# Side-chain substitutions in a minibinder against Pseudomonas thioredoxin

This site on Pseudomonas thioredoxin asks a binder to satisfy several kinds of chemistry at once. An exposed strand offers backbone hydrogen bonds, aliphatic and aromatic side chains offer nonpolar packing, and polar loops and basic residues lie alongside them. All structures here are models of the target with its binder, and the binding outcomes are predicted from them, not measured.

Target sequence: MSVQVAGTQQDYRAAINRKGIVVVEVFREGSSASRAVTEYVEKWAVEEQKVAFLRVPLALVKDDPTTFNHVASAPTICYFKDGKCVLEVLGNYSTSNWFKDKLRDVDAQA

Starting binder, 64 residues: MSEEEILELLEVARRVNAGEGLVEFEVADPEKMREELREVMRYLRERGMTEELRAVEAFYRRLQ

Predicted starting complex, target first:
């Protein structure tokens, strides 16, 4: 039921290496801001059947700047399309439509 | 904000400023991010960290 959490860099590299969209939440353990985004992502993953979801600890991301271009803080939502990061959204989000609207934009890109 | 969080936002600013436009970067709540960045700038200014301050100021201006 819950969104899978990557335990290693190998885990998230395998998960994002696919056709279609993967939505990745970069999170910090023990952070209320990350927890709020996690709660949103868990609900969103139930609603969005066509898209894969993954959660990745910030600590793993810091050591892989070629995969996560600008990501050095959490929470950050990253959109991967066909194995490539195309959008990084930093911060706690107070309205549910923003992340979903961005998914539609990413989905529509050639 | 903790010092760790402040330094993390400084690093985001550096990467965004240096990044080229193939990967889009956005902020979910620009008003809240501006409030946080003002705290970062205050911290850097108080410590005389001029180069770091300029990087954060440049990032701050990009949020609109």
């Amino acid at each position: 039921m819950s969104v899978q959490v990557a335990g290693t860099q190998q885990d998230y590299r395998a998960a994002i290496n696919r056709k279609g969209i993967v939505v990745v939440e970069v999170f910090r353990e023990g952070s209320s801001a990350s927890r709020a985004v996690t709660e949103y992502v868990e609900k969103w993953a139930v609603e969005e059947q066509k898209v894969a979801f993954l959660r990745v600890p910030l600590a793993l991301v810091k050591d892989d700047p070629t995969t996560f271009n600008h990501v050095a803080s959490a929470p950050t939502i990253c959109y991967f399309k066909d194995g490539k990061c195309v959008l990084e959204v930093l911060g706690n989000y107070s309205t549910s439509n923003w992340f979903k609207d961005k998914l539609r934009d990413v989905d529509a890109q050639a | 904000m903790s010092e760790e969080e402040i330094l993390e936002l400084l690093e985001v600013a550096r990467r965004v400023n240096a990044g080229e436009g193939l990967v889009e970067f956005e902020v979910a709540d620009p008003e809240k991010m501006r409030e946080e960045l003002r705290e970062v700038m205050r911290y850097l200014r108080e410590r005389g960290m001029t180069e770091e301050l300029r990087a954060v100021e440049a990032f701050y201006r990009r949020l609109q």

In the starting model, the binder's first helix lies against target Arg28 and the target loop from His70 to Ser73. Binder residues 24 to 28 pair with the target strand from Val86 to Leu90. Each design carries substitutions in the binder and is compared with the reference, the best design up to that point.

## Glu11Met/Val12Thr

With Glu11Met/Val12Thr, predicted binding is greatly reduced. Both original residues sit in the first helix and pack against target Ala72, while the variant has no reliable placement on the target. Removing a charge at 11 or adding a hydroxyl at 12 could be responsible, and the pair does not distinguish them.

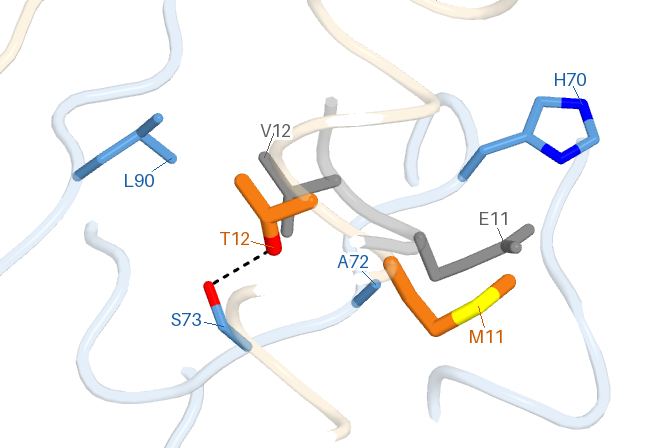
Glu11Met/Val12Thr near target His70, Ala72 and Ser73, with old side chains in gray, new ones in orange and target residues in blue. Each close-up shows one of several predicted models, with close polar atoms joined by dashes; some don't hold up in repeat predictions, and the text doesn't count them.

## Glu8Asp

Glu8Asp improves predicted binding and becomes the reference. In the first helix, binder Glu8 forms a salt bridge with target Arg28 and packs against target Ser73. Aspartate keeps both contacts and adds a salt bridge to target Lys62. The shorter side chain appears to hold its carboxylate where both basic groups can reach it.

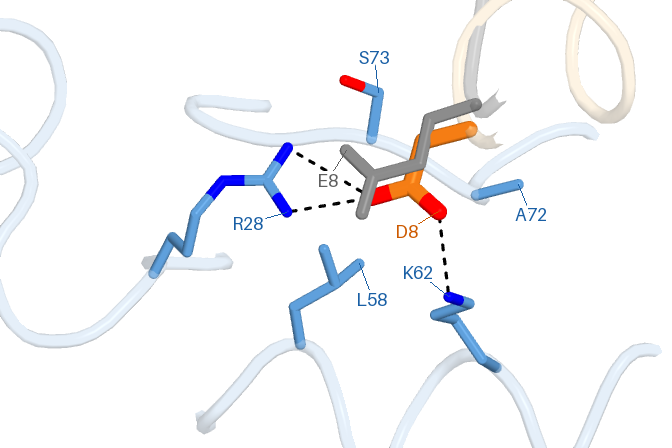
Glu8Asp with target Arg28, Lys62 and Ser73.

## Glu24Asp

Glu24Asp sends computed binding sharply down. Binder Glu24, in the strand, makes backbone hydrogen bonds with target Val86 and Glu88 and packs against target Leu87. Aspartate retains only the Glu88 pairing, and binder Glu26 also loses its packing on target Trp98. A shorter side chain with a lower preference for strands may loosen the pairing despite its identical charge.

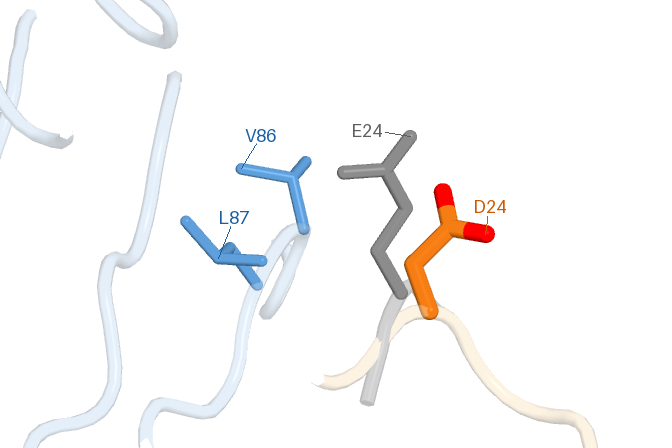
Glu24Asp beside target Val86 and Leu87.

## Val23Ala/Glu26Lys

Val23Ala/Glu26Lys ranks better, and both substitutions pass into the reference. In the loop before the binder's strand, Ala23 gives up valine's contact with target Leu87 but still packs against target Asn69, Cys85, Val86 and Glu88. New hydrogen bonds run from the backbone of binder residues 22 and 23 to target Asn69, and from that of binder Glu20 to target His70.

Binder Lys26 keeps the strand pairing with target Glu88 and Leu90 and the packing on target Leu87 and Trp98, but loses the salt bridge to target Lys102. A smaller residue at 23 plausibly lets the loop settle closer, although neither substitution is tested alone.

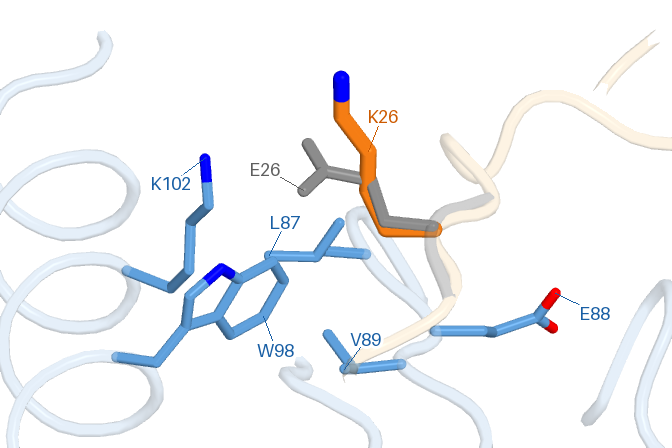
Glu26Lys with target Leu87, Glu88, Trp98 and Lys102.

## Asp8Gly/Phe25Tyr

Asp8Gly/Phe25Tyr is predicted to be severely damaging, and the complex cannot be modeled with confidence. Glycine removes the carboxylate that bridges target Arg28 and Lys62. Tyrosine adds a hydroxyl to the strand residue that packs against target His70 and Leu90. Either change could disturb the interface.

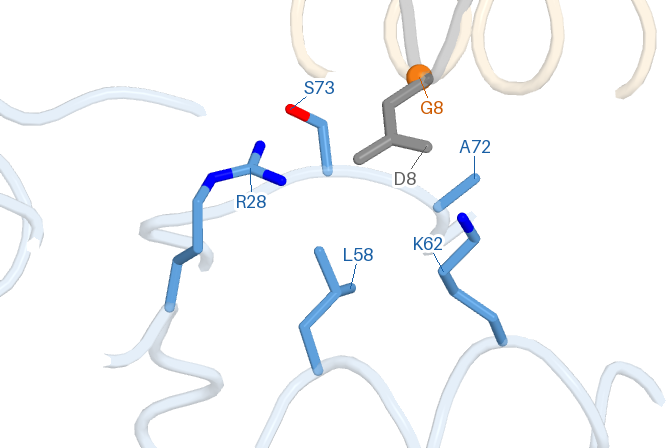
Asp8Gly, laid onto the earlier design's pose, near target Arg28, Lys62 and Ser73.

## Glu24Lys

For Glu24Lys, the predicted effect is strongly negative. The original residue pairs with target Val86 and Glu88, and the variant finds no dependable binding position. Lysine can in principle make the same backbone bonds, so the contacts offer no clear explanation. One possibility is an unfavorable concentration of positive charge, since this reference already has lysine at binder position 26.

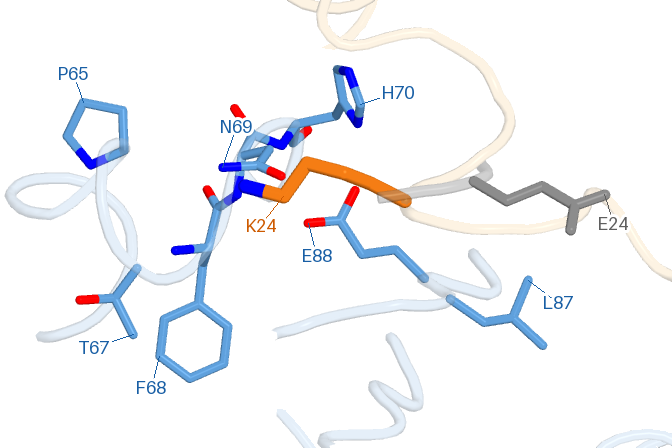
Glu24Lys, laid onto the earlier design's pose, near target Asn69, His70, Leu87 and Glu88.

## Asp8Gly

Asp8Gly on its own ranks far worse. The salt bridges to target Arg28 and Lys62 disappear, leaving only a marginal contact with target Ser73. Glycine also tends to destabilize helices. Together with Glu8Asp, this suggests that a well-placed acid at position 8 anchors the first helix.

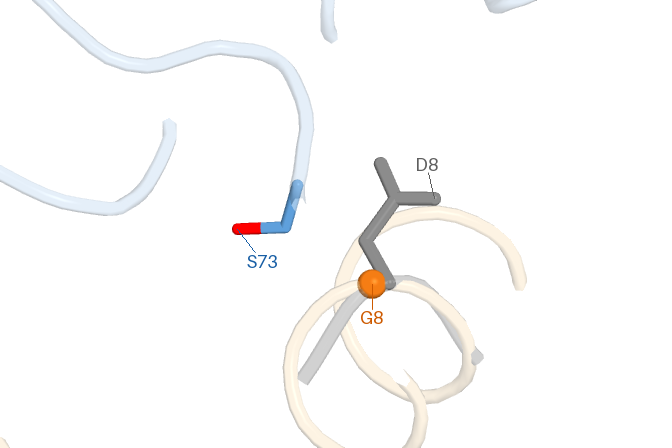
Asp8Gly near target Ser73, with the old binder laid onto the new pose.

## Arg15Trp/Asp29Val

Computed binding falls steeply with Arg15Trp/Asp29Val, and no credible complex emerges. From the first helix, binder Arg15 hydrogen bonds to the backbone of target Lys62 and Val71 and packs against target His70. A rigid indole is unlikely to reproduce that arrangement. Binder Asp29, in the loop after the strand, only grazes target Tyr93, but its replacement may also contribute.

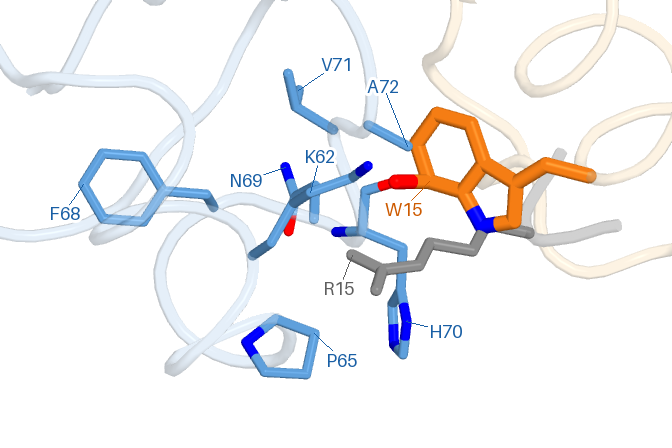
Arg15Trp with target Lys62, His70 and Val71.

## Asp29Ile

Asp29Ile greatly reduces predicted binding and leaves the binder's position uncertain. Losing aspartate's faint contact with target Tyr93 hardly explains so large an effect. Aspartate just before a helix often stabilizes its first turn, so the residue may serve the binder's own structure.

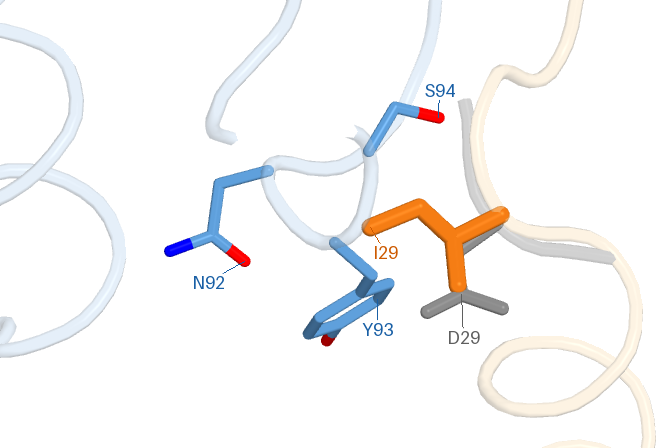
Asp29Ile, laid onto the earlier design's pose, near target Asn92, Tyr93 and Ser94.

## Ala23Tyr/Asp29Glu

Ala23Tyr/Asp29Glu ranks much worse, with no trustworthy model of the complex. Binder Ala23 lies against target Asn69, Cys85, Val86 and Glu88, where a tyrosine ring probably lacks room. Glutamate keeps the charge at 29 but lengthens the side chain, and its share of the loss is unknown.

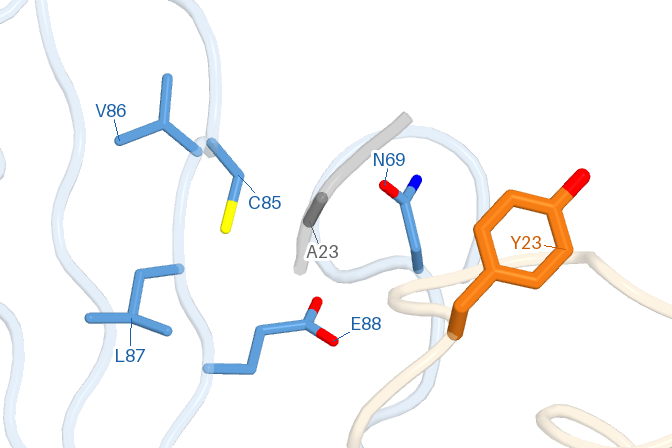
Ala23Tyr, laid onto the earlier design's pose, near target Asn69, Cys85, Val86 and Glu88.

## Glu24Ile/Phe25Met/Asp29Glu

Glu24Ile/Phe25Met/Asp29Glu is predicted to be highly damaging. Binder Ile24 adds packing on target Asn69, Cys85 and Val86 but loses the backbone pairing with Val86. Binder Met25 keeps target Leu90 and exchanges His70 for Glu88, while binder Glu29 packs against target Tyr93.

Contacts along the first helix also rearrange: binder Val16 leaves target His70, and binder Arg15 loses its bond to target Lys62. The added packing apparently does not compensate, though no single substitution can be blamed.

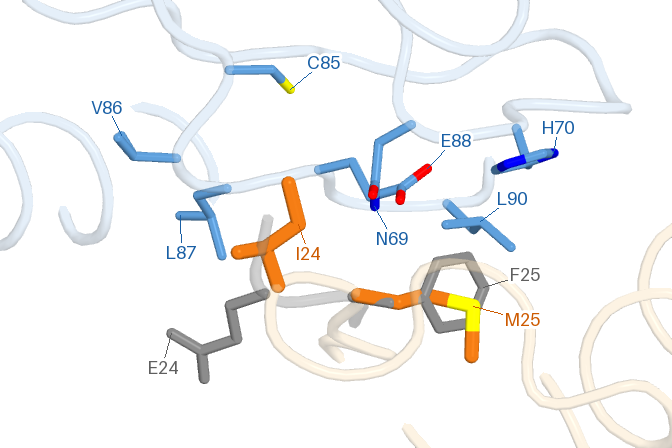
Glu24Ile and Phe25Met with target Asn69, His70, Val86, Leu87 and Leu90.

## Leu22Val

Leu22Val leaves predicted binding essentially unchanged, and the reference keeps leucine. Both residues hydrogen bond to target Asn69 through the backbone of the binder's loop. That contact needs no particular side chain, which probably explains the tolerance.

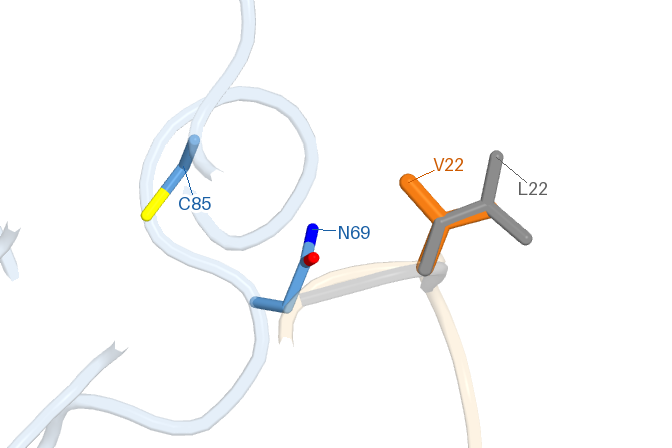
Leu22Val near target Asn69 and Cys85.

## Arg15Met/Phe25Tyr

The predicted effect of Arg15Met/Phe25Tyr is large and negative, and the binder has no well-defined placement. Methionine cannot donate arginine's hydrogen bonds to the backbone of target Lys62 and Val71. Tyrosine again adds a polar group near target His70 and Leu90. Both changes are plausible causes.

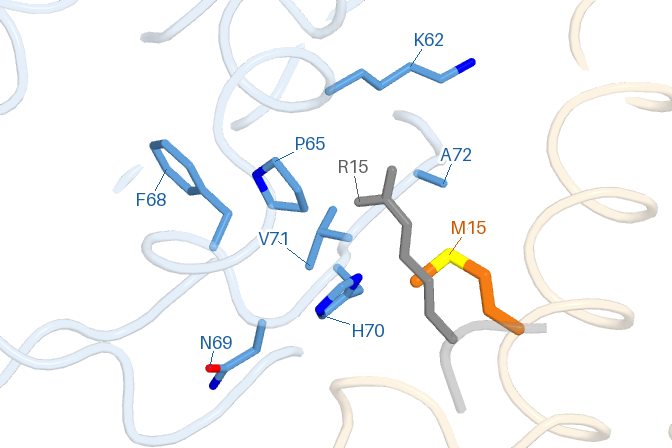
Arg15Met with target Lys62, His70 and Val71.

## Glu24Arg

With Glu24Arg, computed binding goes far down. Arginine hydrogen bonds to target Asn69 but gives up the pairing with target Val86 and Glu88 and the packing on target Leu87. The bonds from binder Glu20 and Leu22 to the target loop are lost too. As with lysine, a second positive charge beside binder Lys26 may be unfavorable.

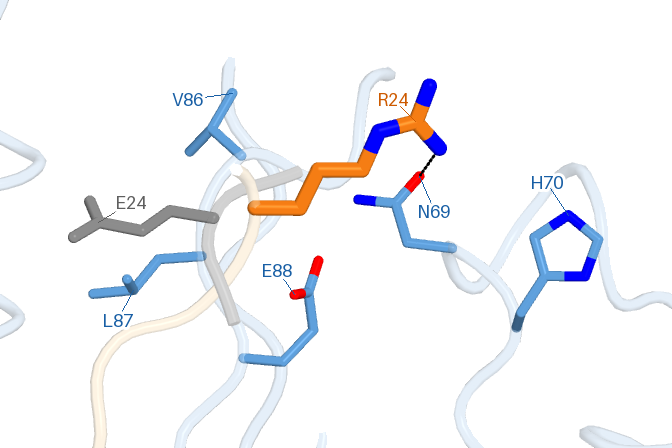
Glu24Arg with target Asn69, Val86, Leu87 and Glu88.

## Glu5Lys

Glu5Lys ranks far below the reference and yields no convincing complex. Binder Glu5, early in the first helix, forms a salt bridge with target Arg28. Lysine likely turns that attraction into repulsion, consistent with the preference for an acid one helical turn away at position 8.

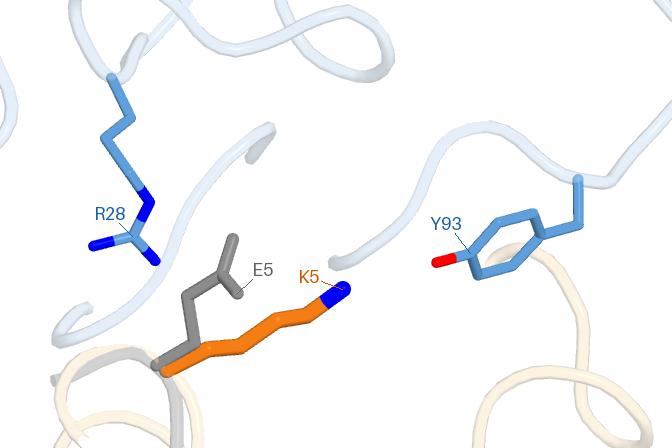
Glu5Lys, laid onto the earlier design's pose, near target Arg28 and Tyr93.

## Phe25Met

Predicted binding is sharply reduced by Phe25Met. Methionine still packs against target Leu90 but no longer contacts target His70. Binder Ala28 also loses its contact with target Gly91, and binder Met33 with target Leu90. The flat phenyl ring appears to link the target's loop and strand in a way that a flexible nonpolar chain cannot.

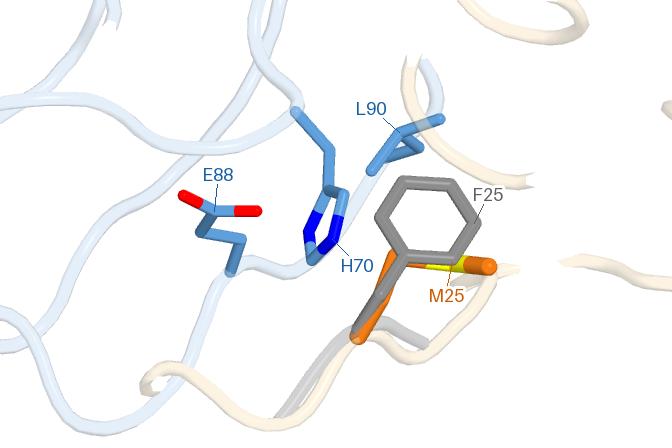
Phe25Met with target His70, Glu88 and Leu90.

## Glu4Asp/Gly21His/Phe25Tyr

Glu4Asp/Gly21His/Phe25Tyr has a strongly negative predicted effect, and the modeled placement is unreliable. Binder Glu4 in the first helix and Gly21 in the loop have only slight contact with target Arg28 and Asn69, respectively, although glycine may permit a turn that histidine resists. All designs with Tyr25 fare badly, which casts suspicion on its hydroxyl, but each has other substitutions too.

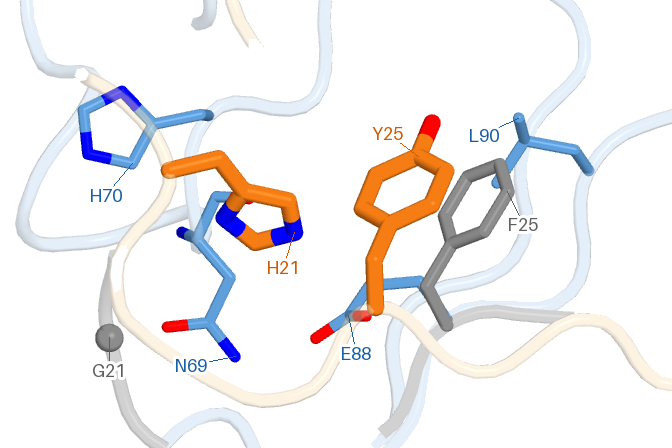
Gly21His and Phe25Tyr with target Asn69, His70 and Leu90.

## Glu24Lys/Lys26Glu/Ala28Leu

Glu24Lys/Lys26Glu/Ala28Leu improves predicted binding, and all three substitutions enter the reference. Binder Lys24 keeps glutamate's pairing with target Val86 and Glu88 and its packing on target Leu87. Binder Glu26 restores the salt bridge to target Lys102, while losing contact with target Trp98.

In the loop after the strand, binder Ala28 pairs with the backbone of target Leu90 and touches target Gly91. Leucine gives up these contacts and packs against target Val89, Tyr93, Trp98 and Lys102. The backbones of binder residues 28 and 29 now hydrogen bond to target Tyr93.

Leucine plausibly fills a largely nonpolar patch that alanine leaves open, but its contribution is not isolated. Lys24, predicted to be damaging alone, is accommodated here, perhaps because Glu26 balances its charge.

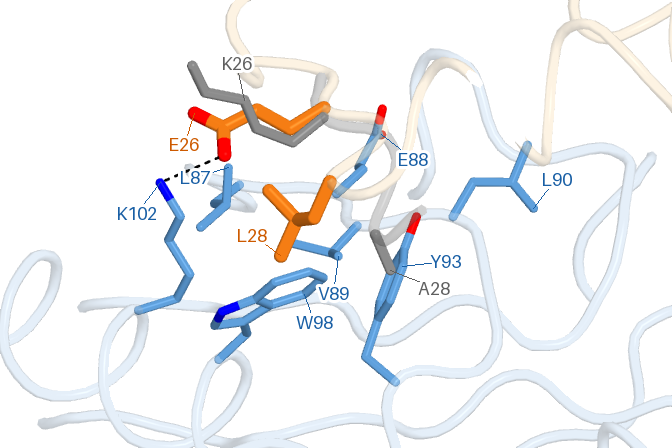
Lys26Glu and Ala28Leu with target Val89, Tyr93, Trp98 and Lys102.

## The final design

The best design overall carries Glu8Asp/Val23Ala/Glu24Lys/Ala28Leu, with position 26 back at its original glutamate. It ranks far better than the starting binder, and its interface is predicted with confidence.

Final sequence: MSEEEILDLLEVARRVNAGEGLAKFEVLDPEKMREELREVMRYLRERGMTEELRAVEAFYRRLQ

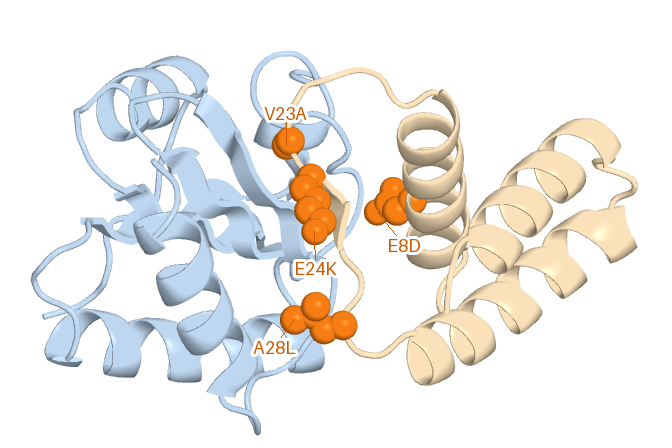
The whole final complex, with the target in pale blue, the binder in pale orange and side chains that differ from the start as orange spheres.

## What the target wants from a binder

On the binder's first helix, the predictions favor acids facing target Arg28: glutamate at 5, and aspartate at 8, which also reaches target Lys62. Binder Val12 and Val16 pack against the target loop, and Arg15 bonds to the target backbone, though none of these is tested alone. The best models have a small residue at binder position 23, where the loop meets target Asn69, while position 22 accepts leucine or valine.

Along the strand, the predictions favor intact backbone pairing with target Val86, Glu88 and Leu90, and phenylalanine at binder position 25 against target His70 and Leu90. Binder positions 24 and 26 are best chosen together, as both higher-ranking combinations have one glutamate and one lysine. The top design places the acid at 26, toward target Lys102, and leucine at 28, against target Val89, Tyr93 and Trp98.

The predictions argue against lysine at binder position 5, glycine at 8, aspartate at 24, positive charges at both 24 and 26, methionine at 25 and isoleucine at 29. With less certainty, because they appear only in combinations, they also disfavor tyrosine at 23 or 25 and the loss of arginine at 15.